Editing a minibinder against PilX

The target is a bacterial protein, the type 4 fimbrial biogenesis protein PilX N-terminal domain-containing protein.

Target sequence: MINTGQMLLVLGALTIFSLTLPSLNQSLLYNDRTLIATNAEMAAMSLAEKVLAEAGAMAFDEVCLTTKPQLTSQLTNINALGPESGESYPQFDDMDDFHGATIRDSITMPSVLFNINSSVSYIDPLNPTTEVGYKTFVKKLVVTVTGPYLINPASEQNVQIKMEQLYSFY

Starting binder sequence: SDELEKILKKLKKKLKKLQKEGKDENDPEYRKLMRKYLAYMAEYVNEKPGGNKYYKMKFEIQGKKDDDRFDKLLKKHQ

In silico complex, binder last:
Amino acid sequence: MINTGQMLLVLGALTIFSLTLPSLNQSLLYNDRTLIATNAEMAAMSLAEKVLAEAGAMAFDEVCLTTKPQLTSQLTNINALGPESGESYPQFDDMDDFHGATIRDSITMPSVLFNINSSVSYIDPLNPTTEVGYKTFVKKLVVTVTGPYLINPASEQNVQIKMEQLYSFY
Amino acid sequence: SDELEKILKKLKKKLKKLQKEGKDENDPEYRKLMRKYLAYMAEYVNEKPGGNKYYKMKFEIQGKKDDDRFDKLLKKHQ
């Protein structure tokens, strides 16, 4: 036989438990999503930096593989930027090969497939925020990384990791 | 920084003056000054890389690497 005091204690405990357990569970799920998203962001940033560094270790232009250009007219035409026939990542030999390239990575964060898109453009050396439609000795590489866990954990909206790097031949 | 901005502005003015005199990347003086300008510009950009959590911008001088690679090719064929 349960008395009134014991009944109130049981009901009170059940009420507190019923109110707190769903809230705690939601907080734990949110923390897990945040940790995965944070790890994915760090991996994507590392990937983007890796691609930028790889491009920086390569020749500035295809022509630099055989000669040292003296004039901007010797550089790759804007409509010819991109991988040559038979060239694919990681077999690129110059920075222009990254224009329009798509790179896929499943090693940096196991069981996560990252897609990396890159583009190359010419930049005005005197105004480095300005992309130009003519050949110069300054280029910009833009790397964009996407993947399944690259999301804002609060809004659950997709995000992209985007890095830009300027490269000067001078 | 304000010091870098002043230096860049002064060098940019000198470069534009050389362009007005008809000099370009073929002129050693122009290339030397441009190289100096871009070294300071790289320092300026890298001091506070543009962007936020999802976007960043950096600057790298690459011409030295190509010079070294080309010099290696010449030595290999000597």
């Amino acid at each position: 036989m349960i008395n009134t005091g014991q009944m109130l204690l049981v009901l009170g405990a059940l009420t507190i438990f019923s109110l707190t357990l769903p809230s705690l569970n939601q907080s734990l799920l949110y923390n897990d999503r945040t940790l995965i998203a944070t790890n994915a962001e760090m991996a994507a940033m590392s990937l983007a930096e890796k691609v930028l560094a790889e491009a920086g270790a390569m020749a500035f232009d295809e022509v630099c593989l055989t000669t040292k250009p003296q004039l901007t007219s010797q550089l790759t035409n804007i409509n010819a930027l991109g991988p040559e026939s038979g060239e694919s990542y990681p077999q690129f030999d110059d920075m222009d090969d990254f224009h329009g390239a798509t790179i896929r990575d499943s090693i940096t964060m196991p069981s996560v497939l990252f897609n990396i898109n890159s583009s190359v453009s010419y930049i005005d050396p005197l105004n480095p925020t300005t992309e130009v439609g003519y050949k110069t000795f300054v280029k910009k590489l833009v790397v964009t990384v996407t993947g399944p866990y690259l999301i804002n954990p609060a809004s659950e909206q997709n995000v992209q990791i985007k890095m830009e790097q300027l490269y000067s031949f001078y | 920084s304000d010091e870098l901005e002043k230096i860049l502005k002064k060098l940019k003015k000198k470069l534009k003056k050389l362009q007005k005199e008809g000099k370009d990347e073929n002129d050693p003086e122009y290339r030397k000054l441009m190289r100096k300008y871009l070294a300071y510009m790289a320092e300026y950009v890298n001091e506070k890389p543009g962007g936020n959590k999802y976007y960043k911008m950096k600057f790298e001088i690459q011409g030295k690497k190509d010079d070294d690679r080309f010099d290696k090719l010449l030595k290999k064929h000597q």

All structures and binding effects described here are computed predictions, and however plausible, none has been measured.

Round 1 makes the edits Y37F/Y54A. The binder's Y37, in its second helix, rests against the target's L126, while its loop residue Y54 touches the target's V159. The pair is predicted to weaken binding, so the starting design remains the baseline, the best design so far. F37 adds contact with the target's P128 and A54 meets its I161, but nearby hydrogen bonds to the target's L126 and K162 disappear. Losing a hydroxyl at one site or a whole ring at the other may loosen the fit.

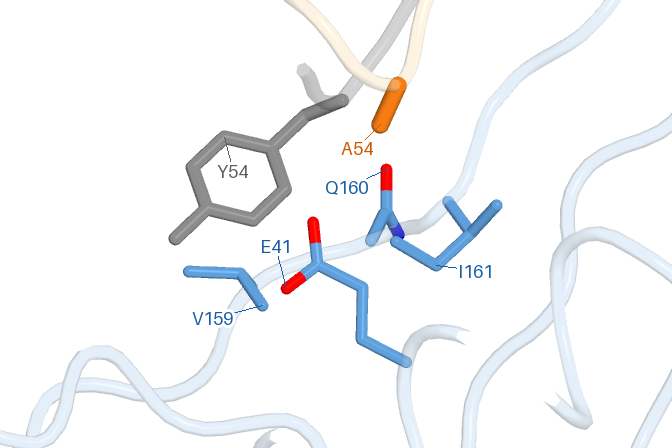
Y54A, with the old side chain in gray, the new one in orange and target residues E41, V159, Q160 and I161 in blue. The close-ups each come from a single predicted structure, whose polar contacts are dashed; only those that persist from model to model count as bonds in the text.

Round 2 tries N26Y, at a binder loop residue that touches the target's L71. Predicted affinity is lower, and the edit is dropped. The tyrosine spreads over the target's K68, P69, Q70 and F169 and hydrogen bonds to the P69 backbone. These added contacts do not explain the loss.

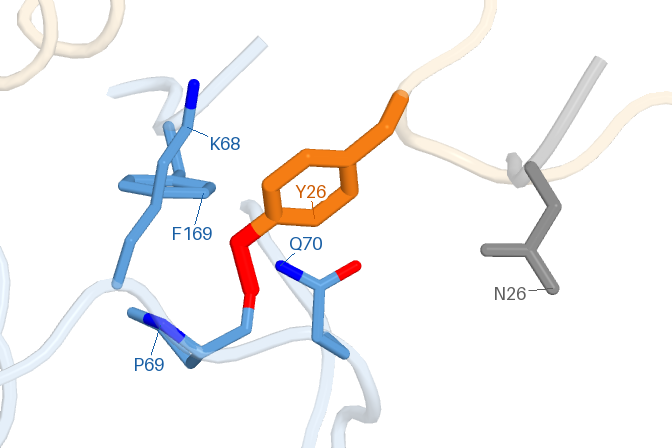
N26Y near target residues K68, P69, Q70 and F169, with the old binder overlaid on the new pose.

Round 3 moves next door with E25V. The binder's glutamate lies against the target's F137 and Y170, hydrogen bonding to the latter. The edit is predicted to strengthen binding and enters the baseline. Valine gives up the hydrogen bond but touches both rings and the target's F169 as well. This aromatic patch probably suits a small hydrophobic side chain better than a charge that must shed water to sit there.

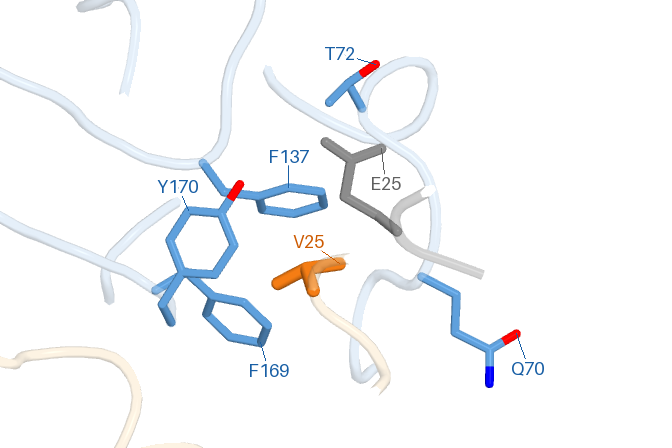
E25V beside target residues F137, F169 and Y170.

Round 4 tests M41I, where the binder's second helix meets the target's P128. Predicted affinity is about the same, and the baseline keeps methionine. Isoleucine touches the same proline, suggesting that either hydrophobic shape will serve.

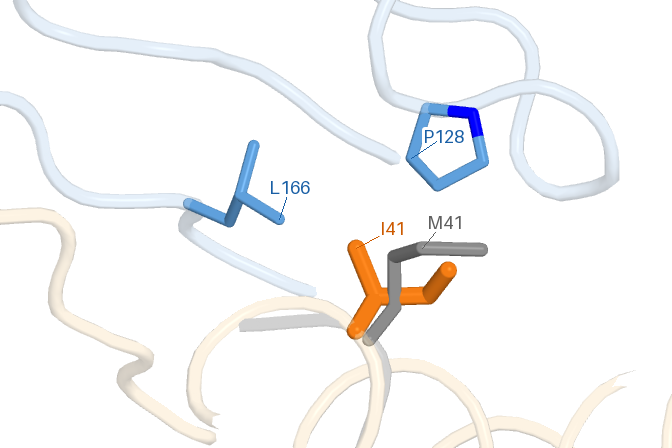
M41I with target residues P128 and L166.

Round 5 combines N26Y/E60Q. The binder's N26 now contacts the target's Q70, and its strand residue E60 lies against the target's Q165 and Y167. Predicted affinity is higher, and both edits are kept. Y26 makes the same contacts as in round 2, while Q60 adds hydrogen bonds to the target's Q165 and G56 backbone. Unlike glutamate, glutamine can donate a hydrogen bond to a backbone carbonyl, which may help. Still, V25 has arrived since N26Y was tried alone, so neither edit can take sole credit.

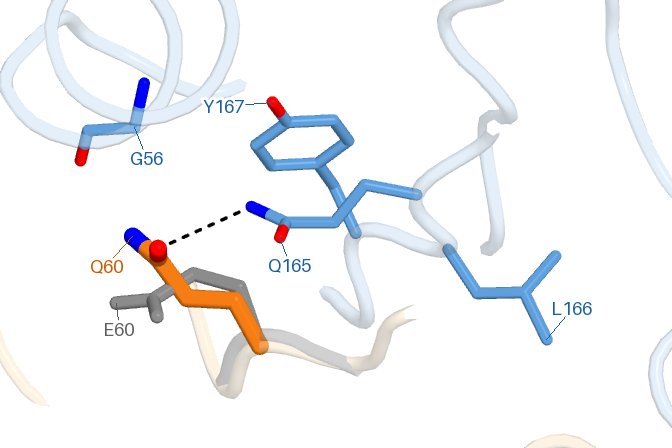
E60Q among target residues G56, Q165, L166 and Y167.

Round 6 introduces Q62L in the binder's third helix. The glutamine touches the target's G56 and F60 and hydrogen bonds to its backbone at G56 and M58. Predicted binding is essentially unchanged, so the baseline stands. Leucine loses those two bonds and gains contact with the target's Y167, plausibly an even trade of polar for hydrophobic interactions.

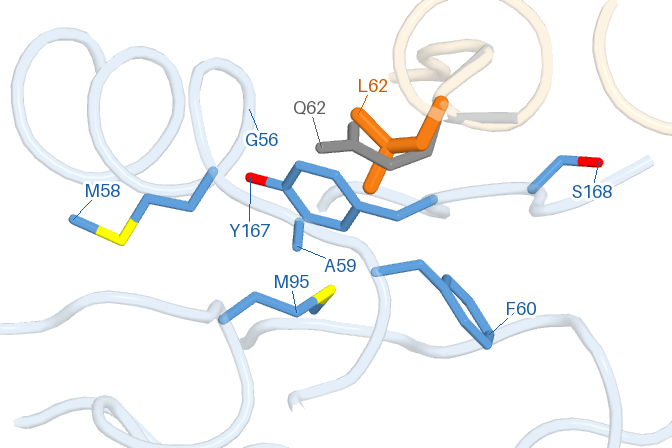
Q62L with target residues G56, M58, F60 and Y167.

Round 7 alters the binder's strand with M57I/F59M. M57 sits against the target's E164, and F59 covers the target's L166 and S168. The edits are predicted to weaken binding and are discarded. I57 only grazes the target, although M59 keeps the old partners and adds the target's Y167. The shorter reach of isoleucine or the loss of a rigid ring could be responsible.

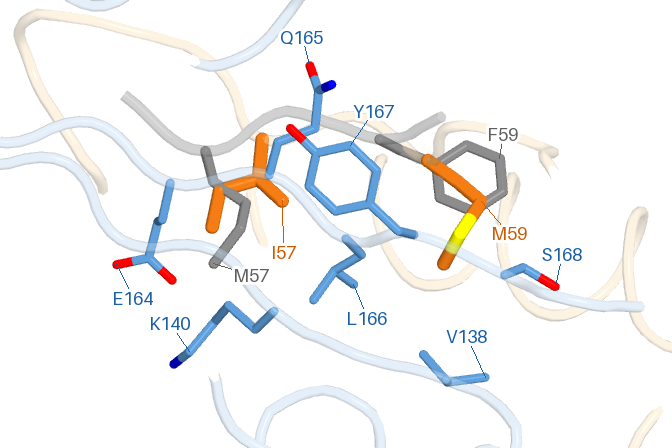
M57I/F59M along target residues E164 through S168.

Round 8 brings L15V/Y26R/F70L. The binder's L15, in its first helix, touches the target's L126; Y26 covers the target's K68 to Q70 and F169; and F70, in the third helix, meets the target's T67 and K68. Predicted affinity is much lower, and nothing is kept. V15 and L70 retain their partners, but R26 holds only the target's Q70, and the binder's K12 lets go of the target's L126 and N127. Stripping two rings from one target loop may be costly, though L15V could contribute too.

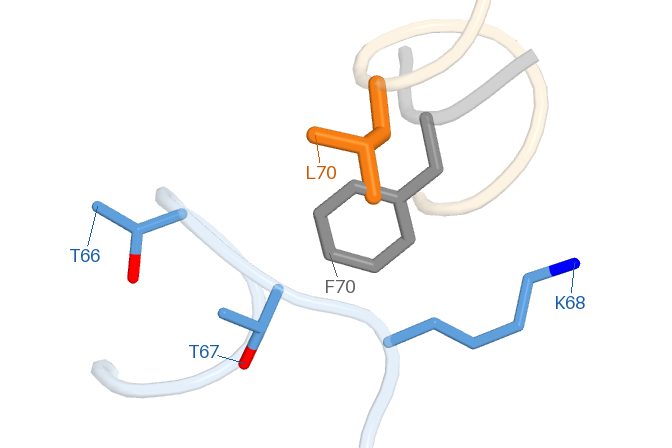
F70L near target residues T66, T67 and K68, with the old binder overlaid on the new pose.

Round 9 tries K36Q/Y54K/Q60K. The binder's K36 has no lasting target contact, Y54 touches the target's E41, V159 and I161, and Q60 hydrogen bonds to the target's G56 and Q165. The set is predicted to weaken binding and is left behind. Q36 stays clear of the target. K54 forms a salt bridge with the target's E41 but leaves V159, and K60 loses both of those hydrogen bonds. The new charge pair apparently cannot make up for the losses.

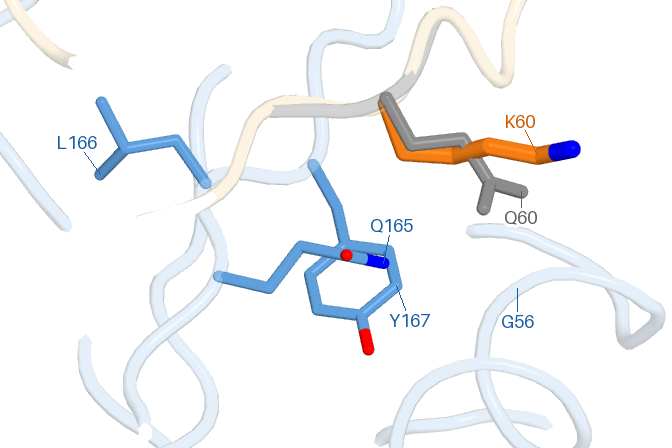
Q60K among target residues G56, Q165, L166 and Y167.

Round 10 makes Y26F, removing the binder hydroxyl that lies by the target's P69 backbone. Predicted affinity holds roughly level, and tyrosine stays. Phenylalanine still touches the target's K68 and Q70, but no longer P69 or F169. The hydrogen bond to P69 therefore seems dispensable.

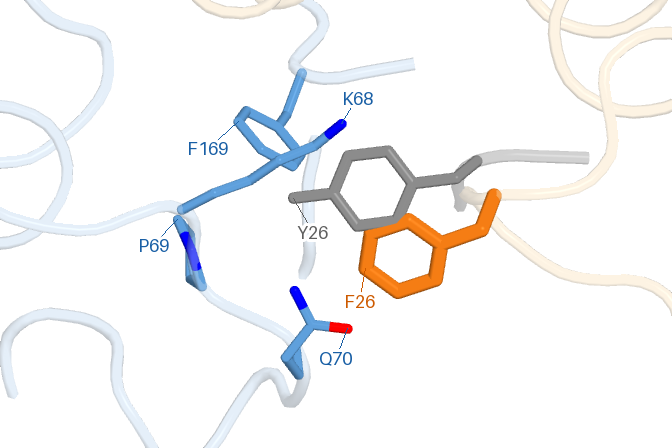
Y26F beside target residues K68, P69, Q70 and F169.

Round 11 tests Y37H/V45L/F59M. The binder's Y37 lies on the target's L126 and P128, V45 brushes the target's T129, and F59 covers the target's L166 and S168. Predicted affinity is lower, leaving the baseline as it is. L45 settles against T129, but M59 makes only glancing contact, and H37 hydrogen bonds to the target's P125 and L126 backbone without the tyrosine's packing. Reduced hydrophobic coverage is a plausible cause.

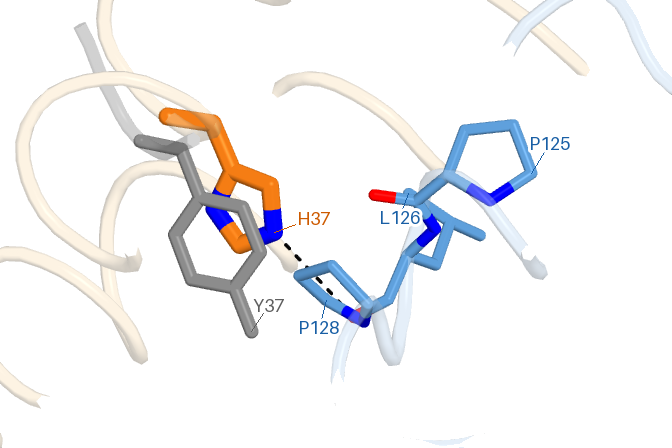
Y37H with target residues P125, L126 and P128.

Round 12 makes K56R, where the binder's strand pairs with the target's backbone at K162 and E164. The edit is predicted to leave binding about the same and is not adopted. Arginine keeps both hydrogen bonds, as one might expect of bonds made by the main chain.

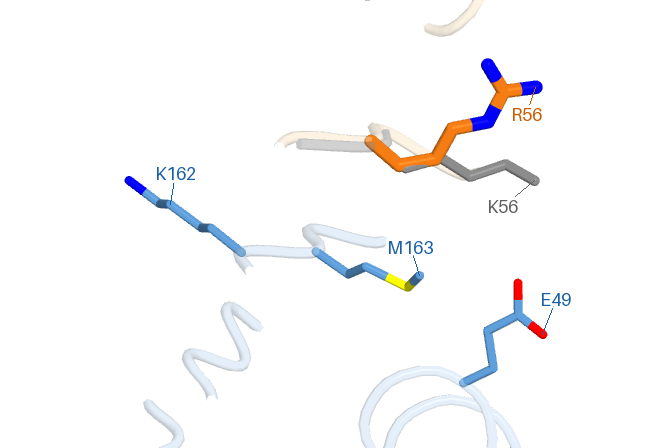
K56R near target residues E49, K162 and M163.

Round 13 pairs Y30F/Q62K. The binder's Y30, in its second helix, touches the target's Y170, while Q62 engages the target's G56, M58 and F60. Predicted affinity hardly moves, and neither edit is retained. F30 preserves the ring contact. K62 hydrogen bonds to the target's backbone at A55, G56 and M58 and lies along its A59, F60, M95 and Y167. The extra contacts bring no evident benefit, hinting that this position is tolerant.

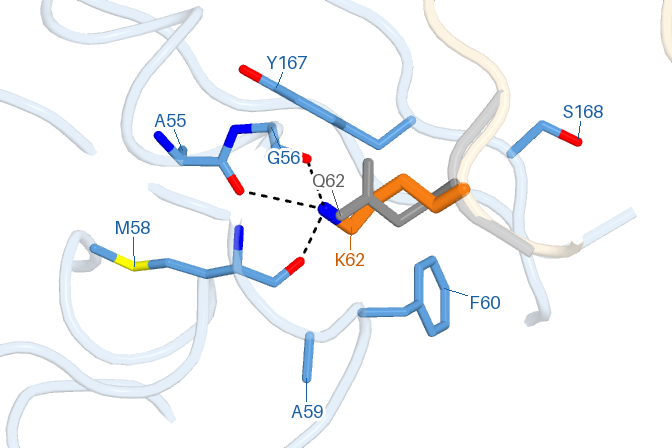
Q62K with target residues A55, G56, M58, A59, F60 and Y167.

Round 14 applies L15H/Y54F/F59I. The binder's L15 touches the target's L126, Y54 spans the target's E41, V159 and I161, and F59 covers the target's L166 and S168. Together the edits are predicted to weaken binding, and they are dropped. H15 has no stable contact, F54 keeps only E41 and loses its backbone bond to the target's K162, and I59 keeps only L166. All three sites lose contact, so any could be responsible.

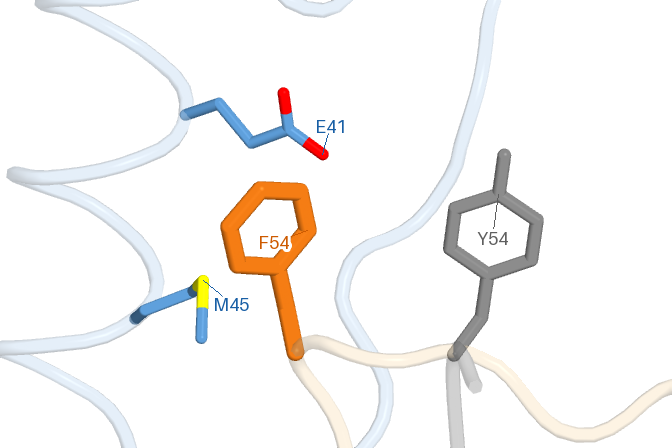
Y54F near target residues E41 and M45, with the old binder overlaid on the new pose.

Round 15 tries Y37I/L38T/Q62Y. The binder's Y37 and L38 together cover the target's L126, P128 and V138, while Q62 sits by the target's G56 and F60. Predicted affinity is far lower, and the baseline is unchanged. Y62 fits against the target's G56, F60 and Y167, but I37 retains only packing with L126, T38 scarcely reaches the target, and the binder's K12 loses its hydrogen bonds. Smaller side chains, one of them polar, probably cover the hydrophobic patch poorly, although a cost from Y62 cannot be excluded.

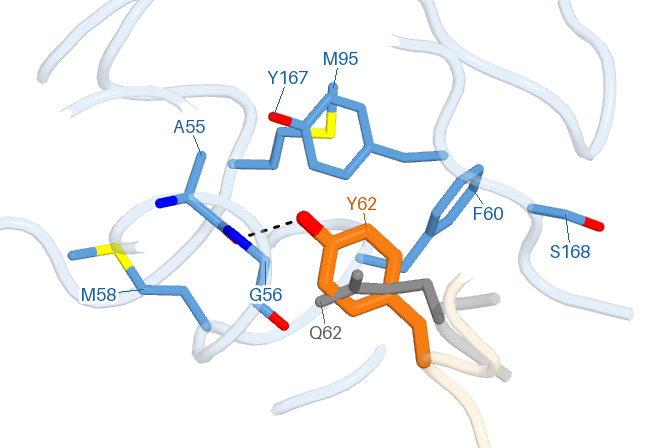
Q62Y with target residues A55, G56, F60 and Y167.

Round 16 combines M41I/Q62L/D66E. The binder's M41 touches the target's P128, Q62 engages the target's G56, M58 and F60, and D66, in the third helix, meets the target's C64 and F169. The combination is predicted to strengthen binding and becomes the baseline. I41 and L62 make the contacts seen in rounds 4 and 6, while E66 adds packing against the target's F60 and a hydrogen bond to its backbone. Glutamate's extra reach is an appealing explanation, since the other edits were each neutral alone, but D66E is never isolated and the three may act together.

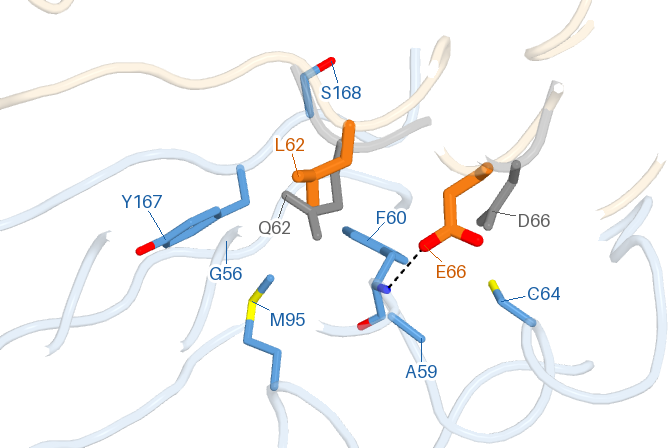
Q62L/D66E with target residues G56, F60, C64 and Y167.

The best design overall carries E25V/N26Y/M41I/E60Q/Q62L/D66E. Its predicted affinity is much higher than that of the starting design, and its interface is modelled with confidence.

Final binder sequence: SDELEKILKKLKKKLKKLQKEGKDVYDPEYRKLMRKYLAYIAEYVNEKPGGNKYYKMKFQILGKKEDDRFDKLLKKHQ

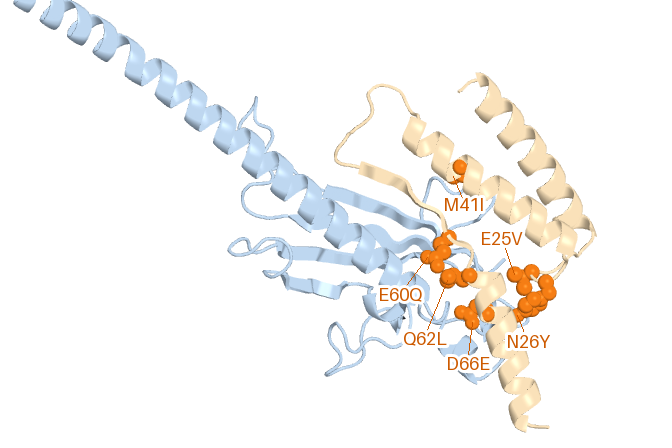
The whole final complex, with the target in pale blue, the binder in pale orange and side chains that differ from the start as orange spheres.

The predictions favor a binder whose backbone, from position 54 to 63, pairs with the target's strand from K162 to S168. Along that stretch they favor tyrosine at 54, phenylalanine at 59 and a neutral hydrogen bond donor, glutamine, at 60. Binder position 56 accepts lysine or arginine, and 62 accepts glutamine, leucine or lysine. Just beyond, the best design uses glutamate at 66 to reach the target's F60.

Around the strand, the predictions favor hydrophobic cover. That means valine rather than glutamate at binder position 25 for the target's F137, F169 and Y170, and aromatic rings at binder positions 26 and 70 for the target loop around K68, although tyrosine at 26 is favored only alongside other edits. The target's L126, P128 and V138 are best served by large, mostly nonpolar side chains at binder positions 15, 37, 38 and 41, with the binder's K12 hydrogen bonding alongside.

The changes to avoid are those that shrink these hydrophobic side chains or make them polar. Every set that replaces the binder's L15, Y37, Y54 or F59 lowers predicted affinity, though none of those positions is tested alone. Nor are added contacts enough to go on, since several edits touch more of the target without any predicted gain in binding.